# Mutating a minibinder against a response regulator receiver domain

The target is a response regulator receiver domain-containing protein from Roseobacteraceae.

Target sequence, possibly a single domain: MANDLAGRTVLLVEDEFLVRLDLSWLLEEHGATVVSAGDLAEGLGHADGAWDVALLDVRLPDGDVFPLAEKLAERSVPLVFHSGHARLERLQRRFPGATILAKPSRNEVLVRTLASQAV

Starting binder sequence: SKEERYLYFRKMFRELVREGVVWIRLAKEVYFEDDDDEDDDDREELIELLKEIKKLILGSFKDLLREFAKYIDSEDMKELLELVEKAIEVIERF

Backbone model:
Amino acid sequence: MANDLAGRTVLLVEDEFLVRLDLSWLLEEHGATVVSAGDLAEGLGHADGAWDVALLDVRLPDGDVFPLAEKLAERSVPLVFHSGHARLERLQRRFPGATILAKPSRNEVLVRTLASQAV
Amino acid sequence: SKEERYLYFRKMFRELVREGVVWIRLAKEVYFEDDDDEDDDDREELIELLKEIKKLILGSFKDLLREFAKYIDSEDMKELLELVEKAIEVIERF
């Protein structure tokens, strides 16, 4: 499992500061370069980056992640939504190629999912 | 050495962050009142337990901050100490 994300660049959008740190360190342990954002505005500032995969929280303090997800999808960035109680039908309709992970996810499942989706 | 102190500080901080993440997940589940009143006494016991654990976690972060604030002798150490301060702020708001 170590280095499953070697050479991959991941955009991580997560509003909880401690969760964002923990996830960043987890993904880095598996070889990823991680760029993170704590809200939608910050995430949008990273939309034009070169991302192999994005891990996106659905609800952010400044709105739902959908405007960012749309920009990333237009650039063919694979999307993984990390959802607690999100309405899965809405996500699947808006982003039919995206993967949806329920919160909480086991670390191994999260890493494997990101690795399988990364381009 | 400065390098060894930095690595030790970072290791300790990461362990505390893991504990904080677990605590935040539990606090969110317990503090929300979306469940019906199935057992208010048990919920109150959980809330009080979470408050006690919060104090312990905050104390550990504050001890870490106090121990290493004397050694703001590199940009890397300064950045980590600022993250510890933010972690304390985030947990205190819960």
């Amino acid at each position: 499992m170590a280095n499953d994300l070697a050479g991959r660049t991941v955009l991580l959008v997560e509003d909880e500061f401690l969760v964002r740190l923990d996830l960043s360190w987890l993904l880095e342990e598996h070889g990823a370069t991680v760029v993170s954002a704590g809200d939608l505005a910050e995430g949008l500032g990273h939309a034009d980056g070169a991302w192999d995969v994005a891990l996106l929280d659905v609800r952010l303090p400044d709105g739902d992640v959908f405007p960012l997800a749309e920009k990333l999808a237009e650039r063919s960035v694979p999307l993984v939504f990390h959802s607690g109680h999100a309405r899965l039908e809405r996500l699947q309709r808006r982003f039919p190629g995206a993967t949806i992970l329920a919160k909480p996810s086991r670390n191994e499942v999260l890493v494997r999912t990101l690795a399988s989706q990364a381009v | 050495s400065k390098e060894e102190r930095y690595l030790y500080f970072r290791k300790m901080f990461r362990e505390l962050v893991r504990e904080g993440v677990v605590w935040i997940r539990l606090a969110k589940e317990v503090y929300f009142e979306d469940d019906d009143d199935e057992d208010d006494d048990d919920r109150e016991e959980l809330i009080e337990l979470l408050k006690e654990i919060k104090k312990l976690i905050l104390g550990s972060f504050k001890d870490l901050l106090r121990e290493f604030a004397k050694y703001i002798d590199s940009e890397d150490m300064k950045e980590l100490l600022e993250l510890v301060e933010k972690a304390i702020e985030v947990i205190e708001r819960f």

All structures and effects on binding described here are computed predictions, not laboratory measurements.

## 1. p.Arg14Asn and p.Leu83Met

In the binder's first helix, Arg14 lies against target Trp25 and forms a salt bridge with Glu29. In its third helix, Leu83 touches target Phe17. If these mutations were made, predicted binding would be severely compromised, so the starting design remains the incumbent.

Asn14 still meets target Trp25 but loses the salt bridge, while Met83 shifts to target Leu21. The short, neutral asparagine plausibly explains the predicted loss, though either mutation could be responsible.

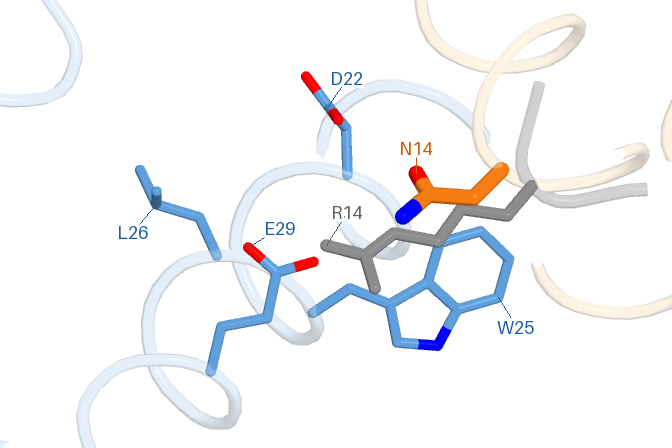
Binder p.Arg14Asn, with the old side chain in gray, the new one in orange, and target Asp22, Trp25, Leu26 and Glu29 in blue. These views use one predicted model apiece and draw its polar contacts as dashes; a bond that most other predictions lack is treated as absent in the text.

## 2. p.Ala87Leu and p.Ile91Phe

In the binder's third helix, Ala87 grazes target Phe17 and Leu18, and Ile91 rests on Leu18. As modelled, these mutations leave the binder holding the target much less tightly, and they are dropped.

Both replacements touch target Leu18, and binder Phe94 reaches target Glu16. However, binder Val17 loses target Leu18, and binder Leu83 loses target Phe17. The added bulk may push existing contacts apart.

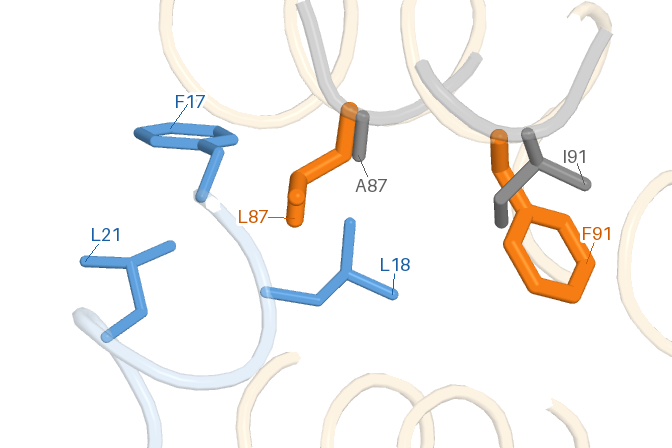
Binder p.Ala87Leu and p.Ile91Phe with target Phe17, Leu18 and Leu21.

## 3. p.Ile24Val and p.Lys86Arg

Binder Ile24, in the first helix, touches target Leu18. Binder Lys86, in the third, lies on target Phe17 near the likewise positive Arg20. After these mutations, the binder is expected to show rough parity in affinity with the incumbent, which stays.

Val24 contacts target Glu16 instead, while Arg86 keeps both the Phe17 contact and the nearby like charge. Both mutations largely preserve the original chemistry, which may explain the tie.

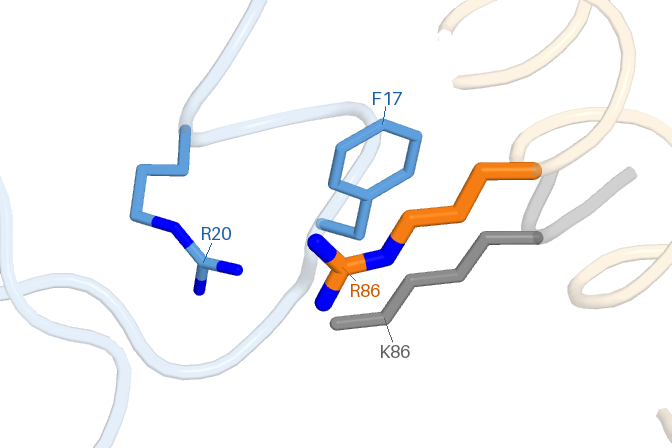
Binder p.Lys86Arg with target Phe17 and Arg20.

## 4. p.Phe13Tyr and p.Ile24Leu

In the binder's first helix, Phe13 sits against target Leu21 and Trp25, and Ile24 against target Leu18. With these mutations, predicted binding would be greatly weakened, and neither is kept.

Tyr13 and Leu24 retain the same partners, so the contacts do not explain the loss. The added hydroxyl or the different branching of leucine might fit poorly.

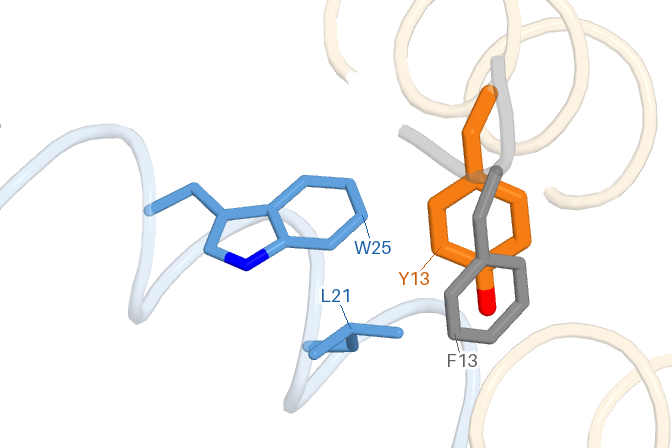
Binder p.Phe13Tyr with target Leu21 and Trp25.

## 5. p.Leu83Met and p.Val90Pro

Binder Leu83 and Val90 both meet target Phe17 from the third helix. This candidate is predicted to bind less tightly than the incumbent and is set aside.

Met83 moves to target Leu21 and Pro90 to target Leu18. Binder Ile24 and Lys28 lose their packing against target Leu18 and Glu16, respectively, although binder Lys86 is no longer close to target Arg20. Reduced coverage of Phe17 and proline's tendency to disrupt helices are both plausible causes.

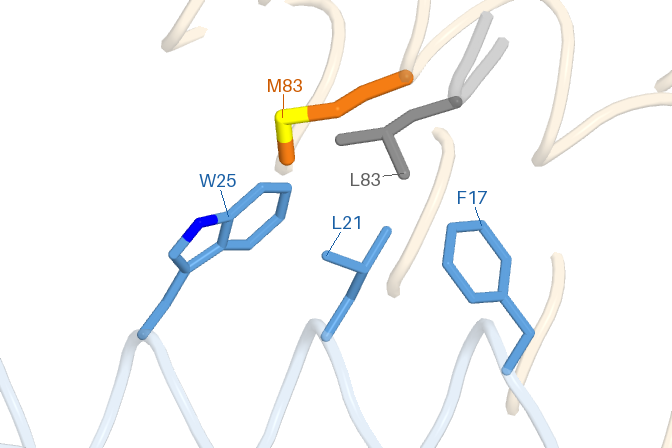
Binder p.Leu83Met with target Phe17, Leu21 and Trp25.

## 6. p.Phe13Met and p.Arg14Ile

Binder Phe13 and Arg14 share target Trp25, with the former also touching Leu21 and the latter pairing with Glu29. After these mutations, the binder is predicted to show a large loss in affinity, so the incumbent stands.

The candidate has no reliable modelled placement on the target. Removing an aromatic ring and a positive charge together may leave too little to hold the region around target Trp25.

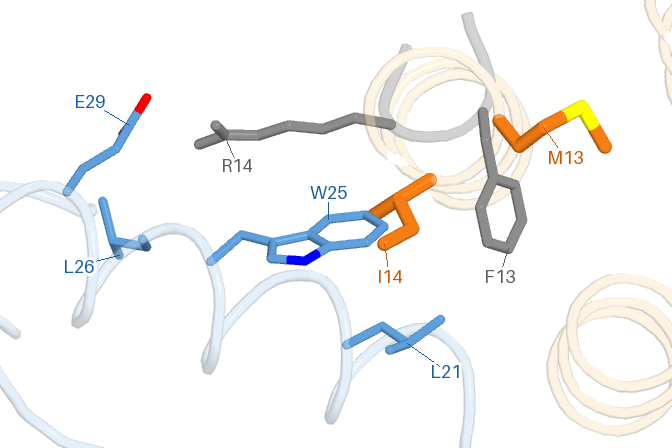
Binder p.Phe13Met and p.Arg14Ile, overlaid on the incumbent's pose, with target Leu21, Trp25, Leu26 and Glu29.

## 7. p.Ile24Thr and p.Lys86Glu

Binder Ile24 contacts target Leu18, and binder Lys86 lies on target Phe17 near Arg20. If these mutations were made, computed binding would be about unchanged, and the incumbent is retained.

Thr24 only brushes target Glu16 and Leu18, and binder Lys28 loses its packing against Glu16. Glu86 keeps target Phe17 without placing a like charge beside Arg20. Both positions may be tolerant, or a gain and a loss may cancel.

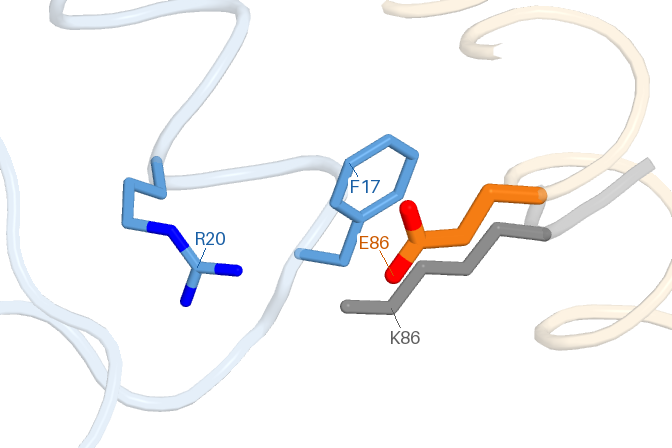
Binder p.Lys86Glu with target Phe17 and Arg20.

## 8. p.Arg10Lys and p.Ile24Thr

In the binder's first helix, Arg10 has no consistent target contact, while Ile24 touches target Leu18. These mutations are predicted to leave the binder holding the target more tightly, and this candidate becomes the incumbent.

Lys10 settles against target Trp25, and Thr24 skims target Glu16 and Leu18. Binder Arg18 loses its salt bridge with target Asp22, and binder Lys28 its packing against Glu16. Lysine's hydrocarbon stem and positive tip both suit a tryptophan ring, which may explain the gain, but neither mutation is tested alone.

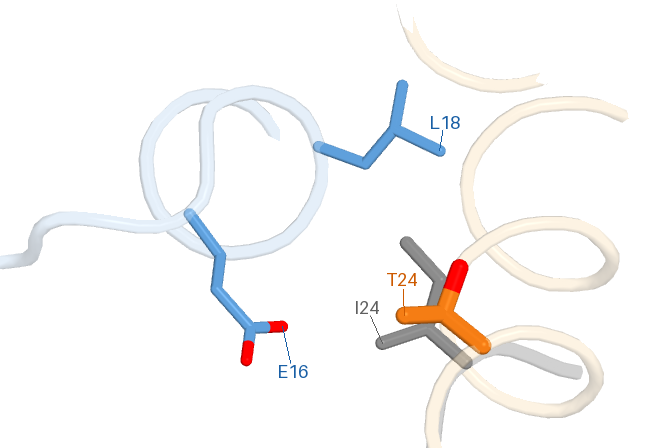
Binder p.Ile24Thr with target Glu16 and Leu18.

## 9. p.Lys10Met and p.Val17Leu

Binder Lys10 touches target Trp25, and binder Val17, further along the first helix, nestles among target Leu18, Asp22 and Trp25. After these mutations, the binder is expected to lose affinity relative to the incumbent, so both are dropped.

Met10 keeps target Trp25, Leu17 adds target Leu21, and binder Leu80 also reaches Trp25. These added contacts do not account for the loss. The missing charge at position 10 or crowding at position 17 might.

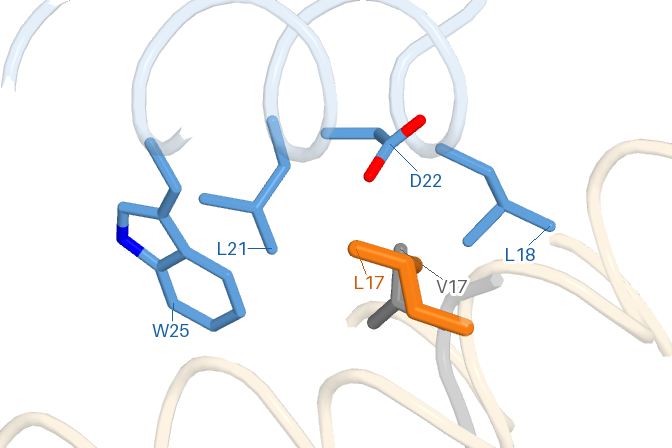
Binder p.Val17Leu with target Leu18, Leu21, Asp22 and Trp25.

## 10. p.Phe13Asp and p.Leu83Tyr

Binder Phe13 covers target Leu21 and Trp25, while binder Leu83 meets target Phe17. Were these mutations made, predicted binding would be badly compromised, and the incumbent stays.

No dependable bound arrangement emerges. Aspartate would put a charge against a hydrophobic patch, where shedding water is costly, and tyrosine may be too large beside target Phe17.

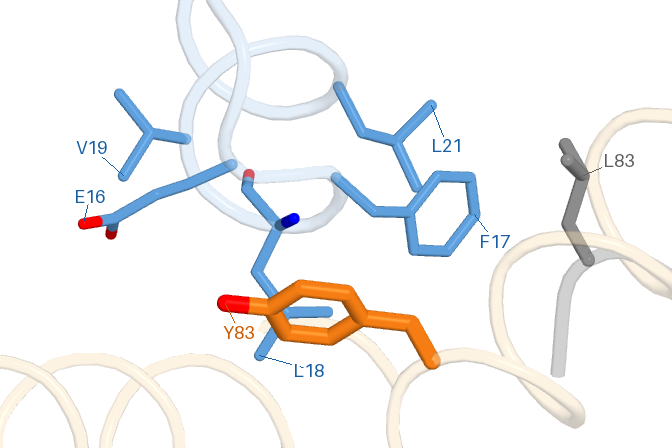
Binder p.Leu83Tyr, overlaid on the incumbent's pose, with target Glu16, Phe17, Leu18, Val19 and Leu21.

## 11. p.Arg14Tyr and p.Leu83Phe

Binder Arg14 engages target Trp25 and Glu29, and binder Leu83 touches target Phe17. As modelled, these mutations leave the binder attached far less tightly, and they are not carried forward.

The computed complex is too uncertain to assign contacts. Tyrosine cannot replace the salt bridge with target Glu29, and a rigid ring at binder position 83 may fit less well than leucine.

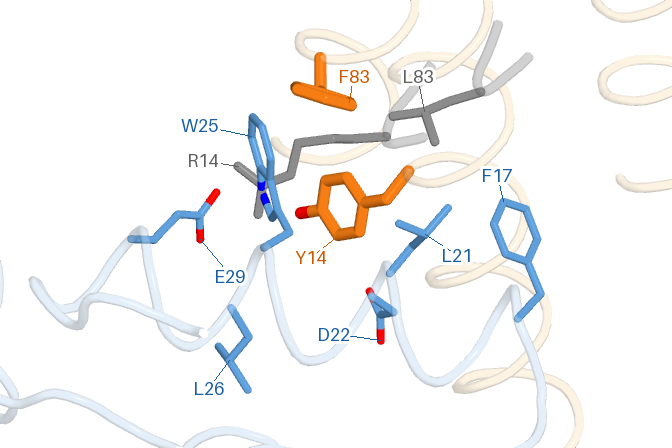
Binder p.Arg14Tyr and p.Leu83Phe with target residues including Phe17, Leu21, Trp25 and Glu29.

## 12. p.Arg18Glu and p.Arg25Tyr

In the binder's first helix, Arg18 makes only glancing contact with target Asp22, as does Arg25 with target Pro104. After these mutations, the binder is predicted to show a gain in affinity over the incumbent, and replaces it.

Tyr25 lies against target Val19 and the loop residues Lys103 and Pro104. Binder Val21 gains target Asp22, and binder Thr24 settles onto target Glu16. Glu18 sits near the likewise negative Asp22, which looks unfavorable. The tyrosine's broader packing is therefore a plausible source of the gain, although its effect is not isolated.

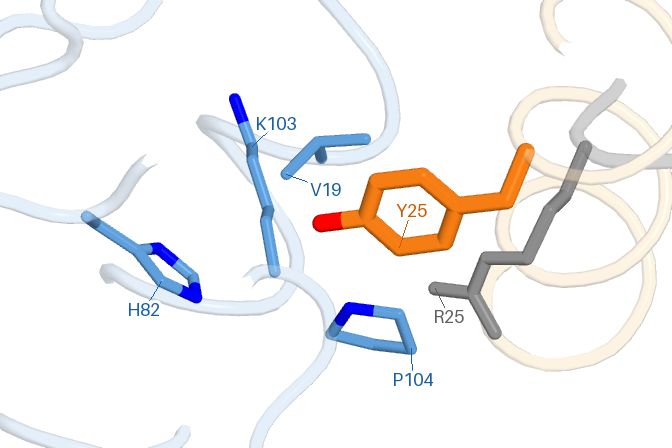
Binder p.Arg25Tyr with target Val19, His82, Lys103 and Pro104.

## 13. p.Val21Phe and p.Lys28Leu

In the binder's first helix, Val21 fits among target Leu18, Val19 and Asp22, and Lys28 forms a salt bridge with target Glu16. If these mutations were made, predicted binding would be severely impaired, so neither is adopted.

The binder cannot be placed with confidence. Phenylalanine may overfill the space valine occupies, and leucine cannot supply the charge that pairs with target Glu16.

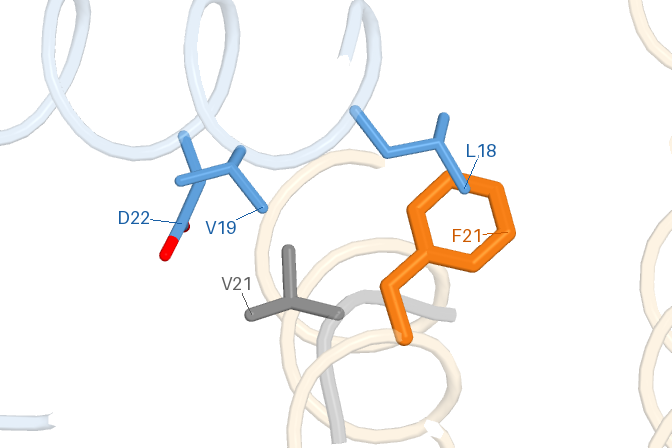
Binder p.Val21Phe, overlaid on the incumbent's pose, with target Leu18, Val19 and Asp22.

## 14. p.Phe9Leu and p.Val21Ala

Binder Phe9, in the first helix, makes no lasting target contact, while Val21 touches target Leu18, Val19 and Asp22. This candidate is expected to bind about as tightly as the incumbent, which stays.

Leu9 also lacks a steady partner, and Ala21 keeps target Val19 and Asp22 but loses Leu18. Binder Arg14 gains a salt bridge with target Asp22, binder Thr24 reaches Val19, and binder Val17 trades target Leu18 for Leu21. Binder Lys10 and Phe13 lose target Trp25 and Leu21, respectively. The interface seems to resettle around the smaller side chain.

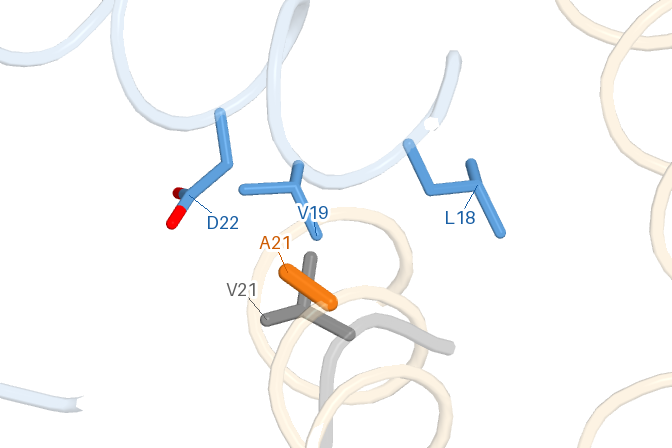
Binder p.Val21Ala with target Leu18, Val19 and Asp22.

## 15. p.Lys86Glu and p.Ala87Ser

Binder Lys86 rests on target Phe17, and binder Ala87 lightly touches target Phe17 and Leu18. After these mutations, the binder is expected to show a steep loss in affinity, and both are discarded.

No trustworthy contacts can be read from the model. Because Glu86 is tolerated in candidate 7, suspicion falls on the polar Ser87 beside hydrophobic target residues. The incumbent has changed since then, however, so the glutamate could also contribute.

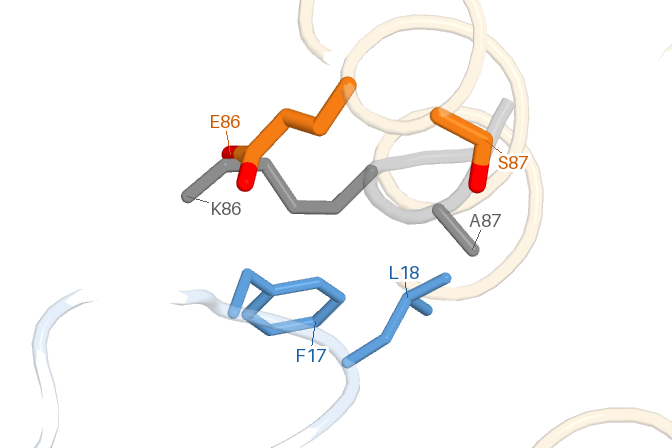
Binder p.Lys86Glu and p.Ala87Ser, overlaid on the incumbent's pose, with target Phe17 and Leu18.

## 16. p.Phe13Leu and p.Arg14Leu

Binder Phe13 contacts target Leu21 and Trp25, and binder Arg14 contacts target Trp25 and Glu29. With these mutations, computed binding would be heavily compromised, and the incumbent holds.

The binding geometry is unresolved. As in candidate 6, hydrophobic character alone seems unable to replace the combination of ring and charge.

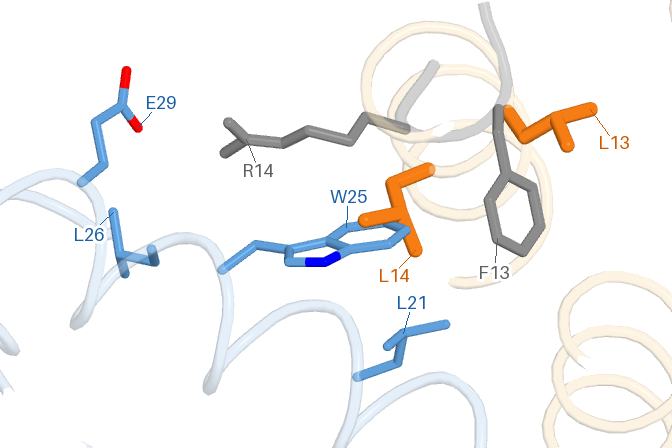
Binder p.Phe13Leu and p.Arg14Leu, overlaid on the incumbent's pose, with target Leu21, Trp25, Leu26 and Glu29.

## 17. p.Lys86Ala and p.Ile91Ala

Binder Lys86 and Ile91 lean on target Phe17 and Leu18, respectively. These mutations are expected to leave the binder holding the target far less tightly, so they are rejected.

The model finds no convincing bound position. Alanine is likely too short to preserve either contact, whereas arginine and glutamate at position 86 still reach target Phe17 in candidates 3 and 7.

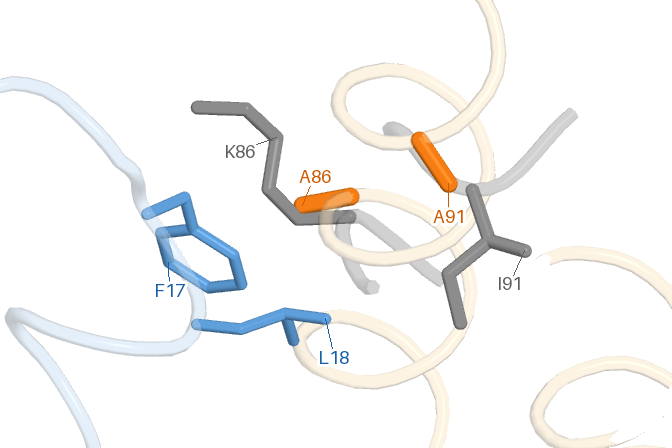
Binder p.Lys86Ala and p.Ile91Ala with target Phe17 and Leu18.

## 18. p.Phe13Leu and p.Arg14Tyr

Binder Phe13 and Arg14 both lie against target Trp25, and also engage target Leu21 and Glu29, respectively. After these mutations, the binder is predicted to show a large loss in affinity relative to the incumbent, which is kept.

The candidate's placement is again uncertain. A ring at position 14 apparently does not make up for removing both the ring at 13 and the salt bridge.

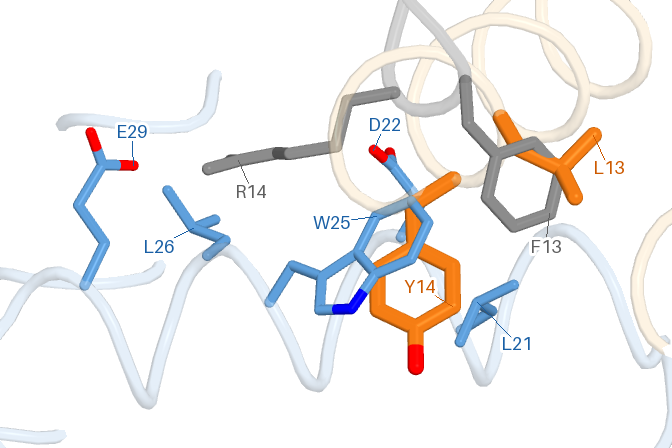
Binder p.Phe13Leu and p.Arg14Tyr, overlaid on the incumbent's pose, with target residues including Leu21, Trp25 and Glu29.

## The final design

Candidate 12 is the best overall, carrying p.Arg10Lys, p.Arg18Glu, p.Ile24Thr and p.Arg25Tyr. It is predicted to bind better than the starting design, with a confidently modelled interface.

Final binder sequence: SKEERYLYFKKMFRELVEEGVVWTYLAKEVYFEDDDDEDDDDREELIELLKEIKKLILGSFKDLLREFAKYIDSEDMKELLELVEKAIEVIERF

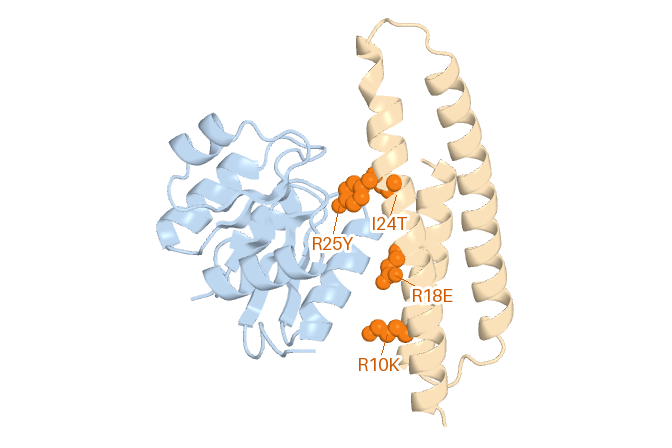
The final complex, with the target in pale blue, the binder in pale orange, and side chains that differ from the start as orange spheres.

## What this target wants from a binder

The predictions favor a first helix that follows the target's helical face from Leu18 to Glu29. Binder Phe13 and Arg14 supply a ring against target Leu21 and Trp25 and a long, positive side chain for Glu29. Every candidate altering either fares far worse, though neither is mutated alone. Compact hydrophobic residues suit binder positions 17 and 21, and binder Lys28 pairs with target Glu16.

The predicted gains come in pairs: binder Lys10, against target Trp25, together with Thr24, and binder Tyr25, against target Val19, Lys103 and Pro104, together with Glu18.

In the third helix, the predictions favor aliphatic Leu83, Val90 and Ile91 over target Phe17 and Leu18, a small nonpolar residue at 87, and a side chain at 86 long enough to reach Phe17. They disfavor candidates that add bulk at binder positions 17, 21, 83, 87 or 91, put polar groups at 13 or 87, introduce proline at 90, trim both 86 and 91 to alanine, or remove the positive charge at 14 or 28.